Side-chain changes in a minibinder designed against a Phocaeicola rhomboid protease

Target sequence: MKMRYSMGLYLCMTVLLPYHEFLSGSHWLYMFGHAGWLHYLLNGMAWAFLWKVITPARTLVAWIFAVGISFFIPSGSPVIGWSVIIYYYTGLCLSSMDGGRRNRLFAITALGFFLPHIAGGYHAAMLAAGWILRKLEVGWQRTLK

Starting binder sequence: PPYDEFFDALDRLADDRDRRAGSDPDARRRARDFRRTLELEMSYVRLLRELAESGEADIDAED

Predicted structure:
């Protein structure tokens, strides 16, 4: 079920590829657009590797955070792509990560600030949001026991 | 490994764009930015593959 949901959601976004310029102008929809097939395929691979952690509820929360940060984090060029959602999910896994892998992730995130087509601030904010939300999830589960 | 062949193809794509840029300074800058962006994205995808293979992405396994 989880793999079918995650695959189905991403594959449906294929129909949005022609509309990427319109989507990049929207606080509500920019994460659904991609500038080209390569960008879409690379995000699709990343998304597929996270299939075990993906749920509809987490995706809704990720979308809410991605919308929210777009009102506060400035960008010199339009932001587009599912990577903001993918970074949120990576953040959910931060506490489970080996330290070496975590350091590589931090380096990758930091390097994004120096590349003109990478929304580094968005990625860092979503990574932090995922990390915080995982701590809240675990804390909530402990309260219910 | 299938991922290695795919990443090799992306490296050739970046090489082709660098070759097509010629001597035009703007085209050369765009080709360089494309390659750097691609390399960073590939590094992230590789990291997530490793995360999946290690079981670190299975955060709900103890529920």
């Amino acid at each position: 079920m989880k793999m079918r949901y995650s695959m189905g959601l991403y594959l449906c976004m294929t129909v949005l590829l022609p509309y990427h310029e319109f989507l990049s102008g929207s606080h509500w929809l920019y994460m659904f657009g991609h500038a080209g097939w390569l960008h879409y395929l690379l995000n699709g691979m990343a998304w597929a590797f996270l299939w075990k952690v993906i749920t509809p509820a987490r995706t809704l929360v990720a979308w809410i955070f991605a919308v929210g940060i777009s009102f506060f984090i400035p960008s010199g060029s339009p932001v587009i792509g599912w990577s903001v959602i993918i970074y949120y999910y990576t953040g959910l896994c931060l506490s489970s990560m080996d330290g070496g892998r975590r350091n590589r992730l931090f380096a990758i995130t930091a390097l994004g600030f120096f590349l003109p087509h990478i929304a580094g601030g968005y990625h860092a904010a979503m990574l932090a949001a995922g990390w915080i939300l995982r701590k809240l999830e675990v804390g909530w589960q402990r309260t219910l026991k | 490994p299938p991922y290695d062949e795919f990443f090799d193809a992306l490296d050739r794509l970046a090489d082709d764009r660098d070759r097509r840029a010629g001597s035009d300074p703007d085209a050369r800058r765009r080709a360089r930015d494309f390659r750097r962006t691609l390399e960073l994205e590939m590094s992230y995808v590789r990291l997530l593959r490793e995360l999946a293979e290690s079981g670190e992405a299975d955060i709900d396994a103890e529920d």

The target was a rhomboid family intramembrane serine protease from Phocaeicola. The site was largely helical and hydrophobic, including L38, L42, M45, F49, I108 and L115, with basic residues such as K52, R58, R101 and R104 alongside. The 63-residue binder met it with two helices and an acidic C-terminal loop. All structures and binding outcomes described here are computational predictions, not measurements.

Design 1, S54Q/D58E, left predicted binding unchanged from the start. The binder's Q54 rested against target R101, which serine had only grazed, and E58 kept the aspartate's salt bridge to target K52. Either acid appeared able to reach that lysine.

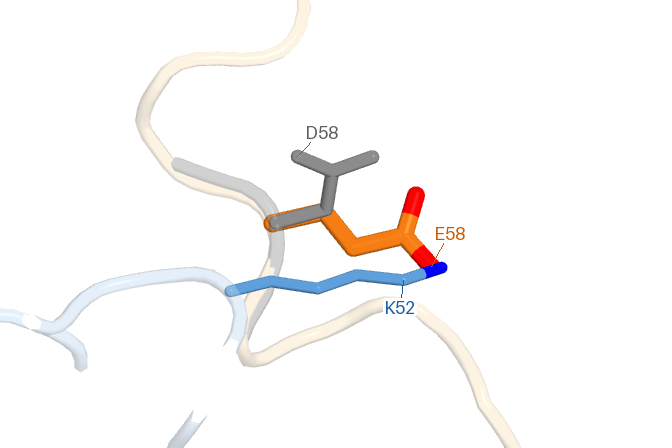
D58E beside target K52, with the old side chain gray, the new one orange and target residues blue. Dashes in these pictures mark polar contacts in a single prediction; the discussion ignores those that don't recur across predictions.

Design 2 introduced L13V/E50T into the starting binder and was predicted to be tolerated. Binder position 13 lost a marginal contact with target L38. T50 replaced the glutamate's salt bridges to target R101 and R104 with a hydrogen bond to R101, suggesting that the charge was dispensable.

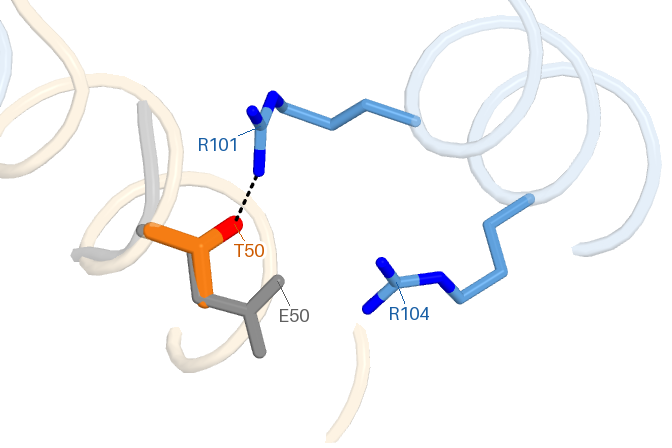
E50T with target R101 and R104.

With R36E/E50N, design 3 also matched the start in predicted affinity. Binder residue 36 lay against target L115 whichever charge it carried. N50 hardly reached target R101, so the salt bridges were again lost without evident cost.

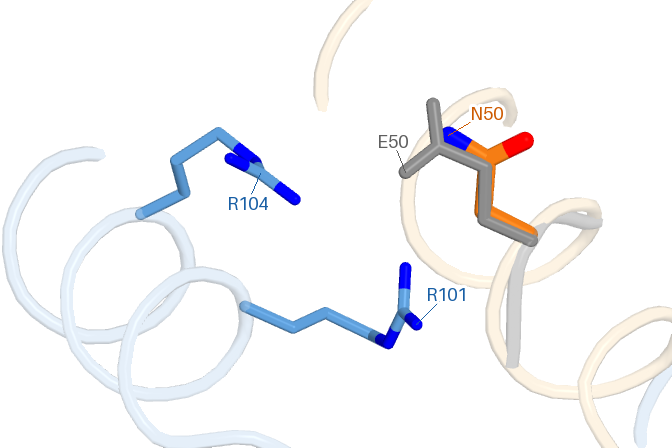
E50N with target R101 and R104.

Design 4, T37E/L48M, was predicted to bind more tightly and became the best design so far. The binder's T37 had touched only target I118, whereas E37 lay along the loop from L115 to I118 and hydrogen-bonded to the side chain and backbone of H117. Binder M48 kept the leucine's contacts with target A46, F49 and L50 and also reached T90, as a longer, flexible side chain can. Either change could have supplied the gain.

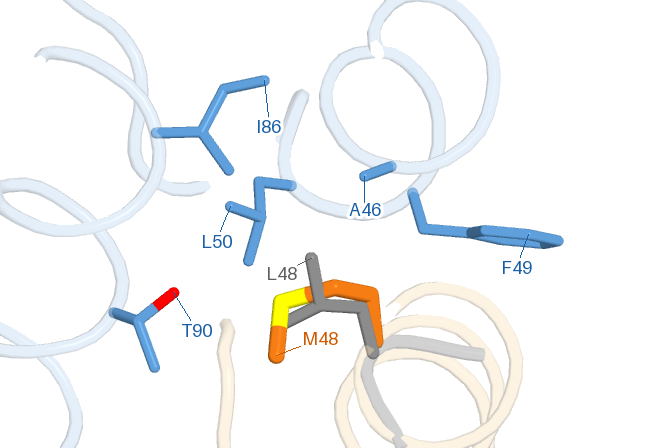
L48M among target A46, F49, L50, I86 and T90.

Predicted affinity fell when design 5 added V45T/I59P to design 4. Binder T45 hydrogen-bonded to the backbone of target L42, but placed a polar group among M45, A46 and F49, where valine had packed on L42 and M45. Binder P59 retained the isoleucine's contacts with target V53, C93 and R134 but lost L92. The binder's F7 also left target M45. Poorer hydrophobic packing at either changed position may have been responsible.

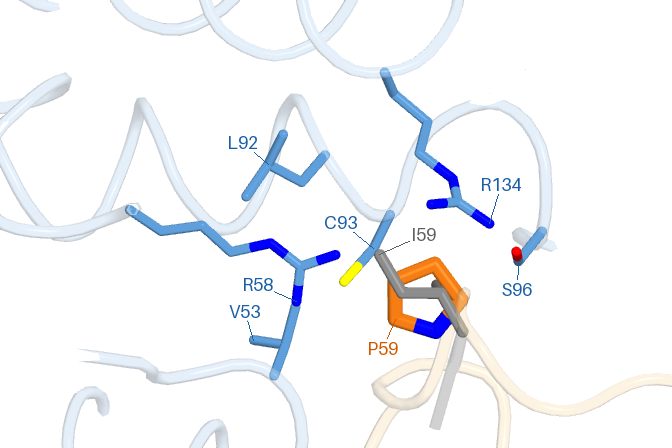
I59P with target V53, L92, C93 and R134.

In design 6, L40R/D60Y reduced predicted binding relative to design 4. Binder R40 kept the leucine's packing on target I108, L111 and L115 and added hydrogen bonds, including to Y87 and H123. Binder Y60 gave up salt bridges to target K2 and R58 and settled among V53, L92, C93 and S96, while binder D58 lost its packing on K52. The new contacts may not have repaid the loss of acidic pairing or the burial of a charge.

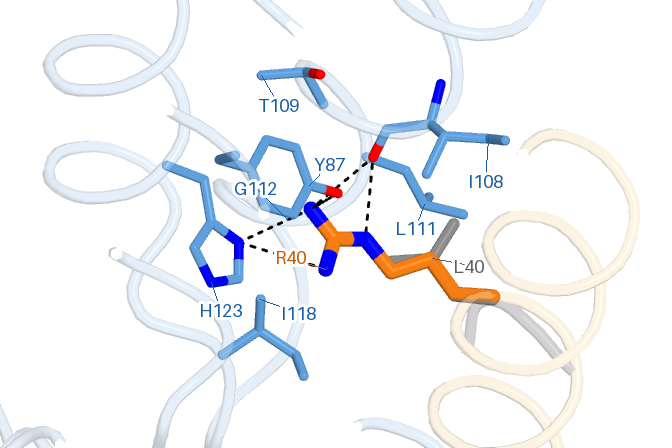
L40R with target Y87, I108, L111 and H123.

Design 7, E41R/L47F, was predicted to bind about as well as design 4. Binder R41 stayed on target L42 and added hydrogen bonds to H39 and the H117 backbone. The larger F47 reached target T90, M97 and I108 but left R104, and the binder's Y44 and M48 lost contact with L105 and T90, respectively. The ring may simply have taken over its neighbors' packing.

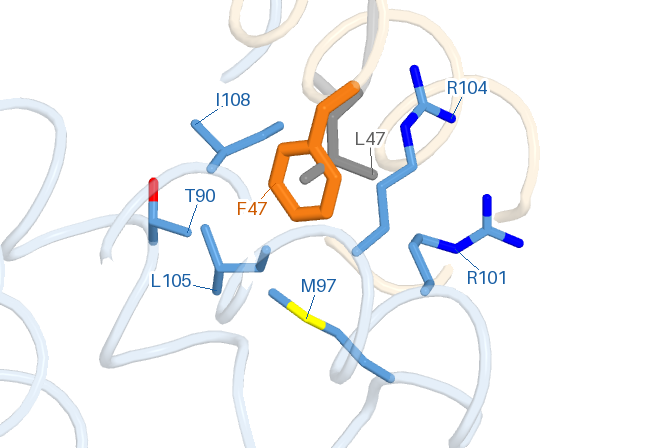
L47F among target T90, M97, R101, R104, L105 and I108.

Y44F/S54Y, in design 8, made no difference to predicted affinity. Binder F44 occupied the tyrosine's pocket among target A46, I86, Y87, L105 and I108, packing on T90 instead of hydrogen-bonding to it. The hydroxyl thus seemed unnecessary. Binder Y54 leaned on target R101, as glutamine had.

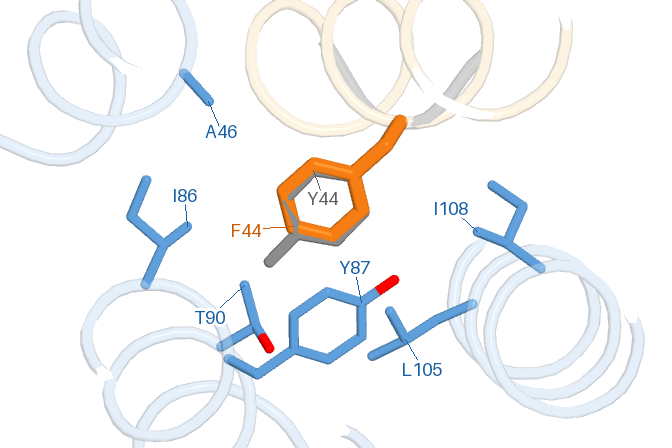
Y44F among target A46, I86, Y87, T90, L105 and I108.

Design 9 carried L40K/A57V, and predicted binding stayed level with design 4. Binder K40 preserved the packing on target I108, L111 and L115, presumably through its aliphatic stem, and hydrogen-bonded to Y87. V57 firmed up faint contacts with target K52 and C93. Tolerance of a positive charge here cast suspicion on D60Y in design 6, although arginine is bulkier than lysine.

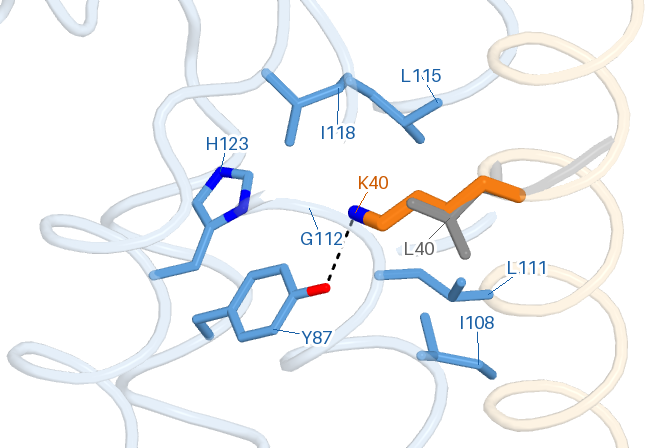
L40K with target Y87, I108, L111 and L115.

For design 10, E37Y/R49S, predicted affinity rose above that of design 4, making it the best design so far. Binder Y37 abandoned the glutamate's hydrogen bonds to target H117 and packed on L42 and I118, a nonpolar surface plausibly better suited to a ring. S49 touched target F49, as arginine had, and the binder's F7 gained contact with target L42. The two contributions could not be separated.

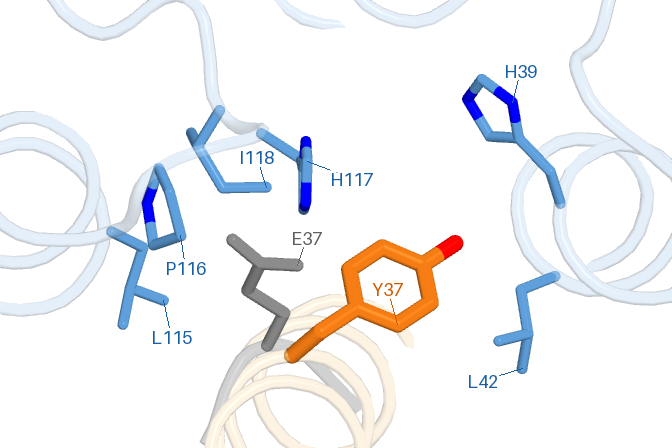
E37Y with target L42, H117 and I118.

Design 11 added L40V/S43P to design 10, with predicted binding unchanged. The shorter V40 kept target L111 and L115 but lost I108 and I118. Binder P43 touched target I108, as serine had. Proline usually strains a helix, yet no penalty was apparent.

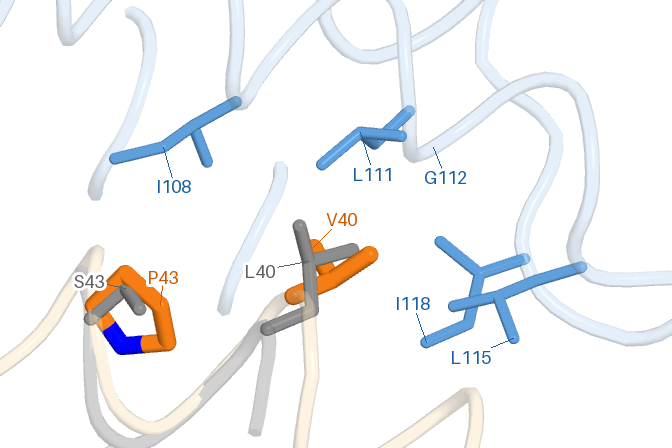
L40V/S43P with target I108, L111, L115 and I118.

Design 12, Y44R/L47I, was predicted to be tolerated. Binder R44 kept only Y87 of the tyrosine's target partners and hydrogen-bonded to N43. I47 retained the leucine's contacts with target R101, R104 and L105 and added I108. The contacts did not clearly explain why losing so much aromatic packing cost nothing.

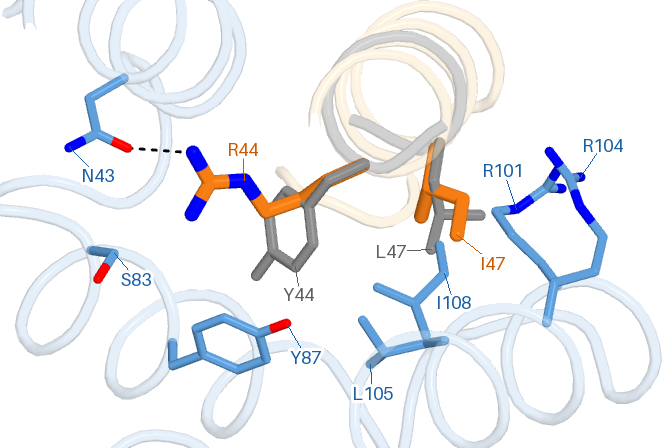
Y44R/L47I with target N43, Y87, R101, R104, L105 and I108.

With F6R/D58S, design 13 was predicted to bind far more weakly than design 10. Binder F6 had packed on target M45, but R6 found no stable partner, and the binder's Y3 came away from M45 and F49. S58 lost the salt bridge to target K52. Because design 12 had lost that bridge without penalty, disrupted packing of the first helix was the likelier cause.

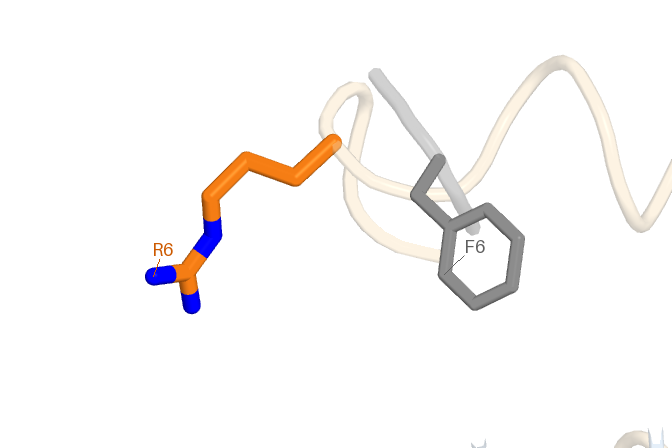
F6R, with the old binder laid onto the new pose and no target residue near enough to draw.

Design 14, F7Y/R36V, reduced predicted binding relative to design 10. Binder V36 still touched target L115, but Y7 lost the phenylalanine's hold on L42 and M45, and binder Y3 again detached from M45 and F49. The added hydroxyl probably fitted this nonpolar patch poorly, though its effect was not isolated.

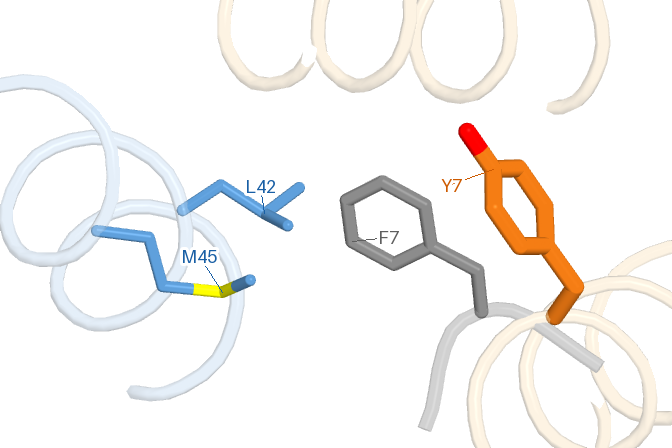
F7Y with target L42 and M45.

Design 15, L40V/L51I, had about the same predicted affinity as design 10. Binder V40 held target L115 and I118 but not I108 or L111, while I51 kept target M97 and added L50. Position 40 again seemed to accommodate a smaller side chain.

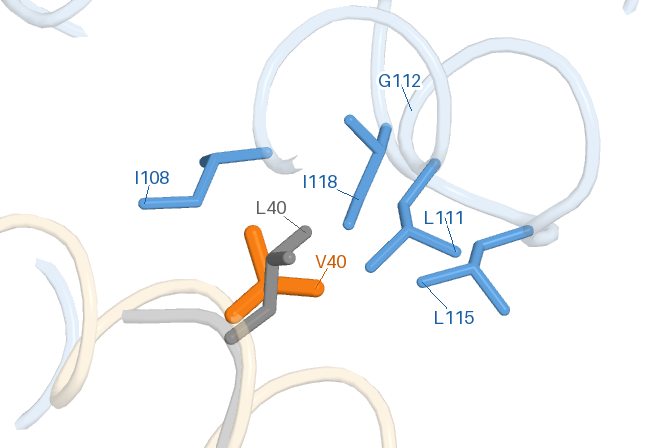
L40V with target I108, L111, L115 and I118.

In design 16, E41Q/S49R was predicted to be damaging compared with design 10. Binder residues 41 and 49 still touched target L42 and F49, respectively, although binder F7 lost the L42 contact it had gained in design 10. The contacts offered no firm explanation.

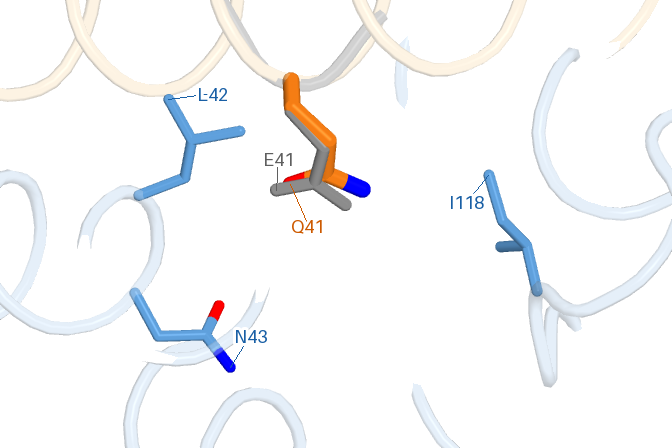
E41Q with target L42, N43 and I118.

Design 17, E41Q/M48L, left predicted binding level with design 10. Binder Q41 only brushed target L42 and N43, and L48 kept target A46 and L50 while losing the methionine's contacts with F49 and T90. Tolerance of E41Q here pointed to the restored R49 as the liability in design 16, unless M48L was compensating.

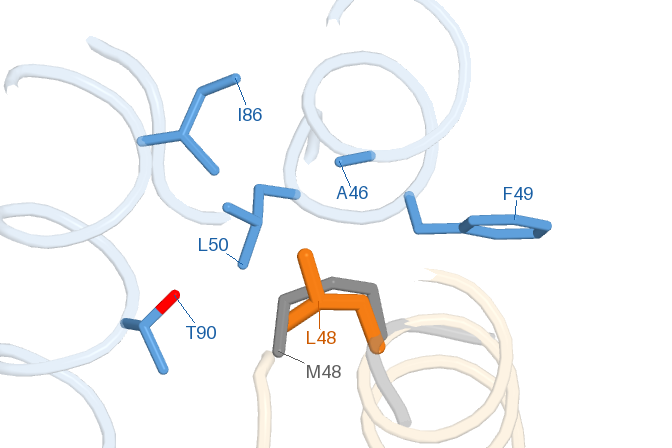
M48L among target A46, F49, L50, I86 and T90.

Design 10 was the best overall. It differed from the start by T37Y/L48M/R49S, had a confidently modelled interface and was predicted to bind far more tightly.

Final binder sequence: PPYDEFFDALDRLADDRDRRAGSDPDARRRARDFRRYLELEMSYVRLMSELAESGEADIDAED

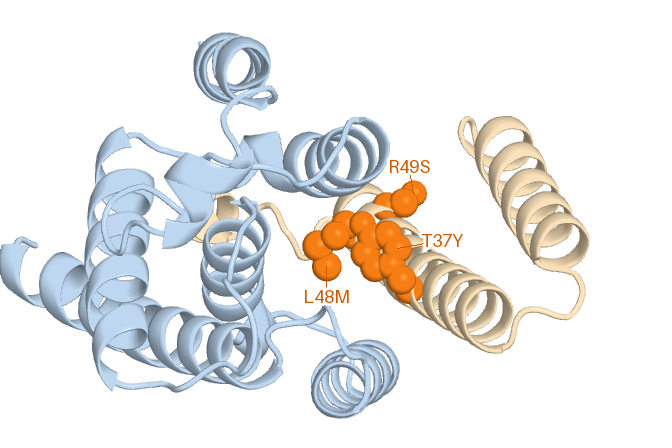
The final complex, with the target pale blue, the binder pale orange and side chains that differ from the start as orange spheres.

Overall, the predictions favored an aromatic cluster of binder Y3, F6 and F7 on the target's L42, M45 and F49 patch, with tyrosine at binder position 37 against target L42 and I118. They favored methionine or leucine at 48 and serine over arginine at 49, and supported keeping nonpolar V45 and I59 and an acidic D60 near target K2 and R58. Binder positions 40, 44 and 47 made many contacts but accepted varied side chains, and the salt bridges of E50 appeared optional. The changes to avoid were added charge or polarity at 6 and 7 and, less certainly, threonine at 45, arginine at 49, proline at 59 and tyrosine at 60. Since all changes came in pairs, these preferences remained inferences.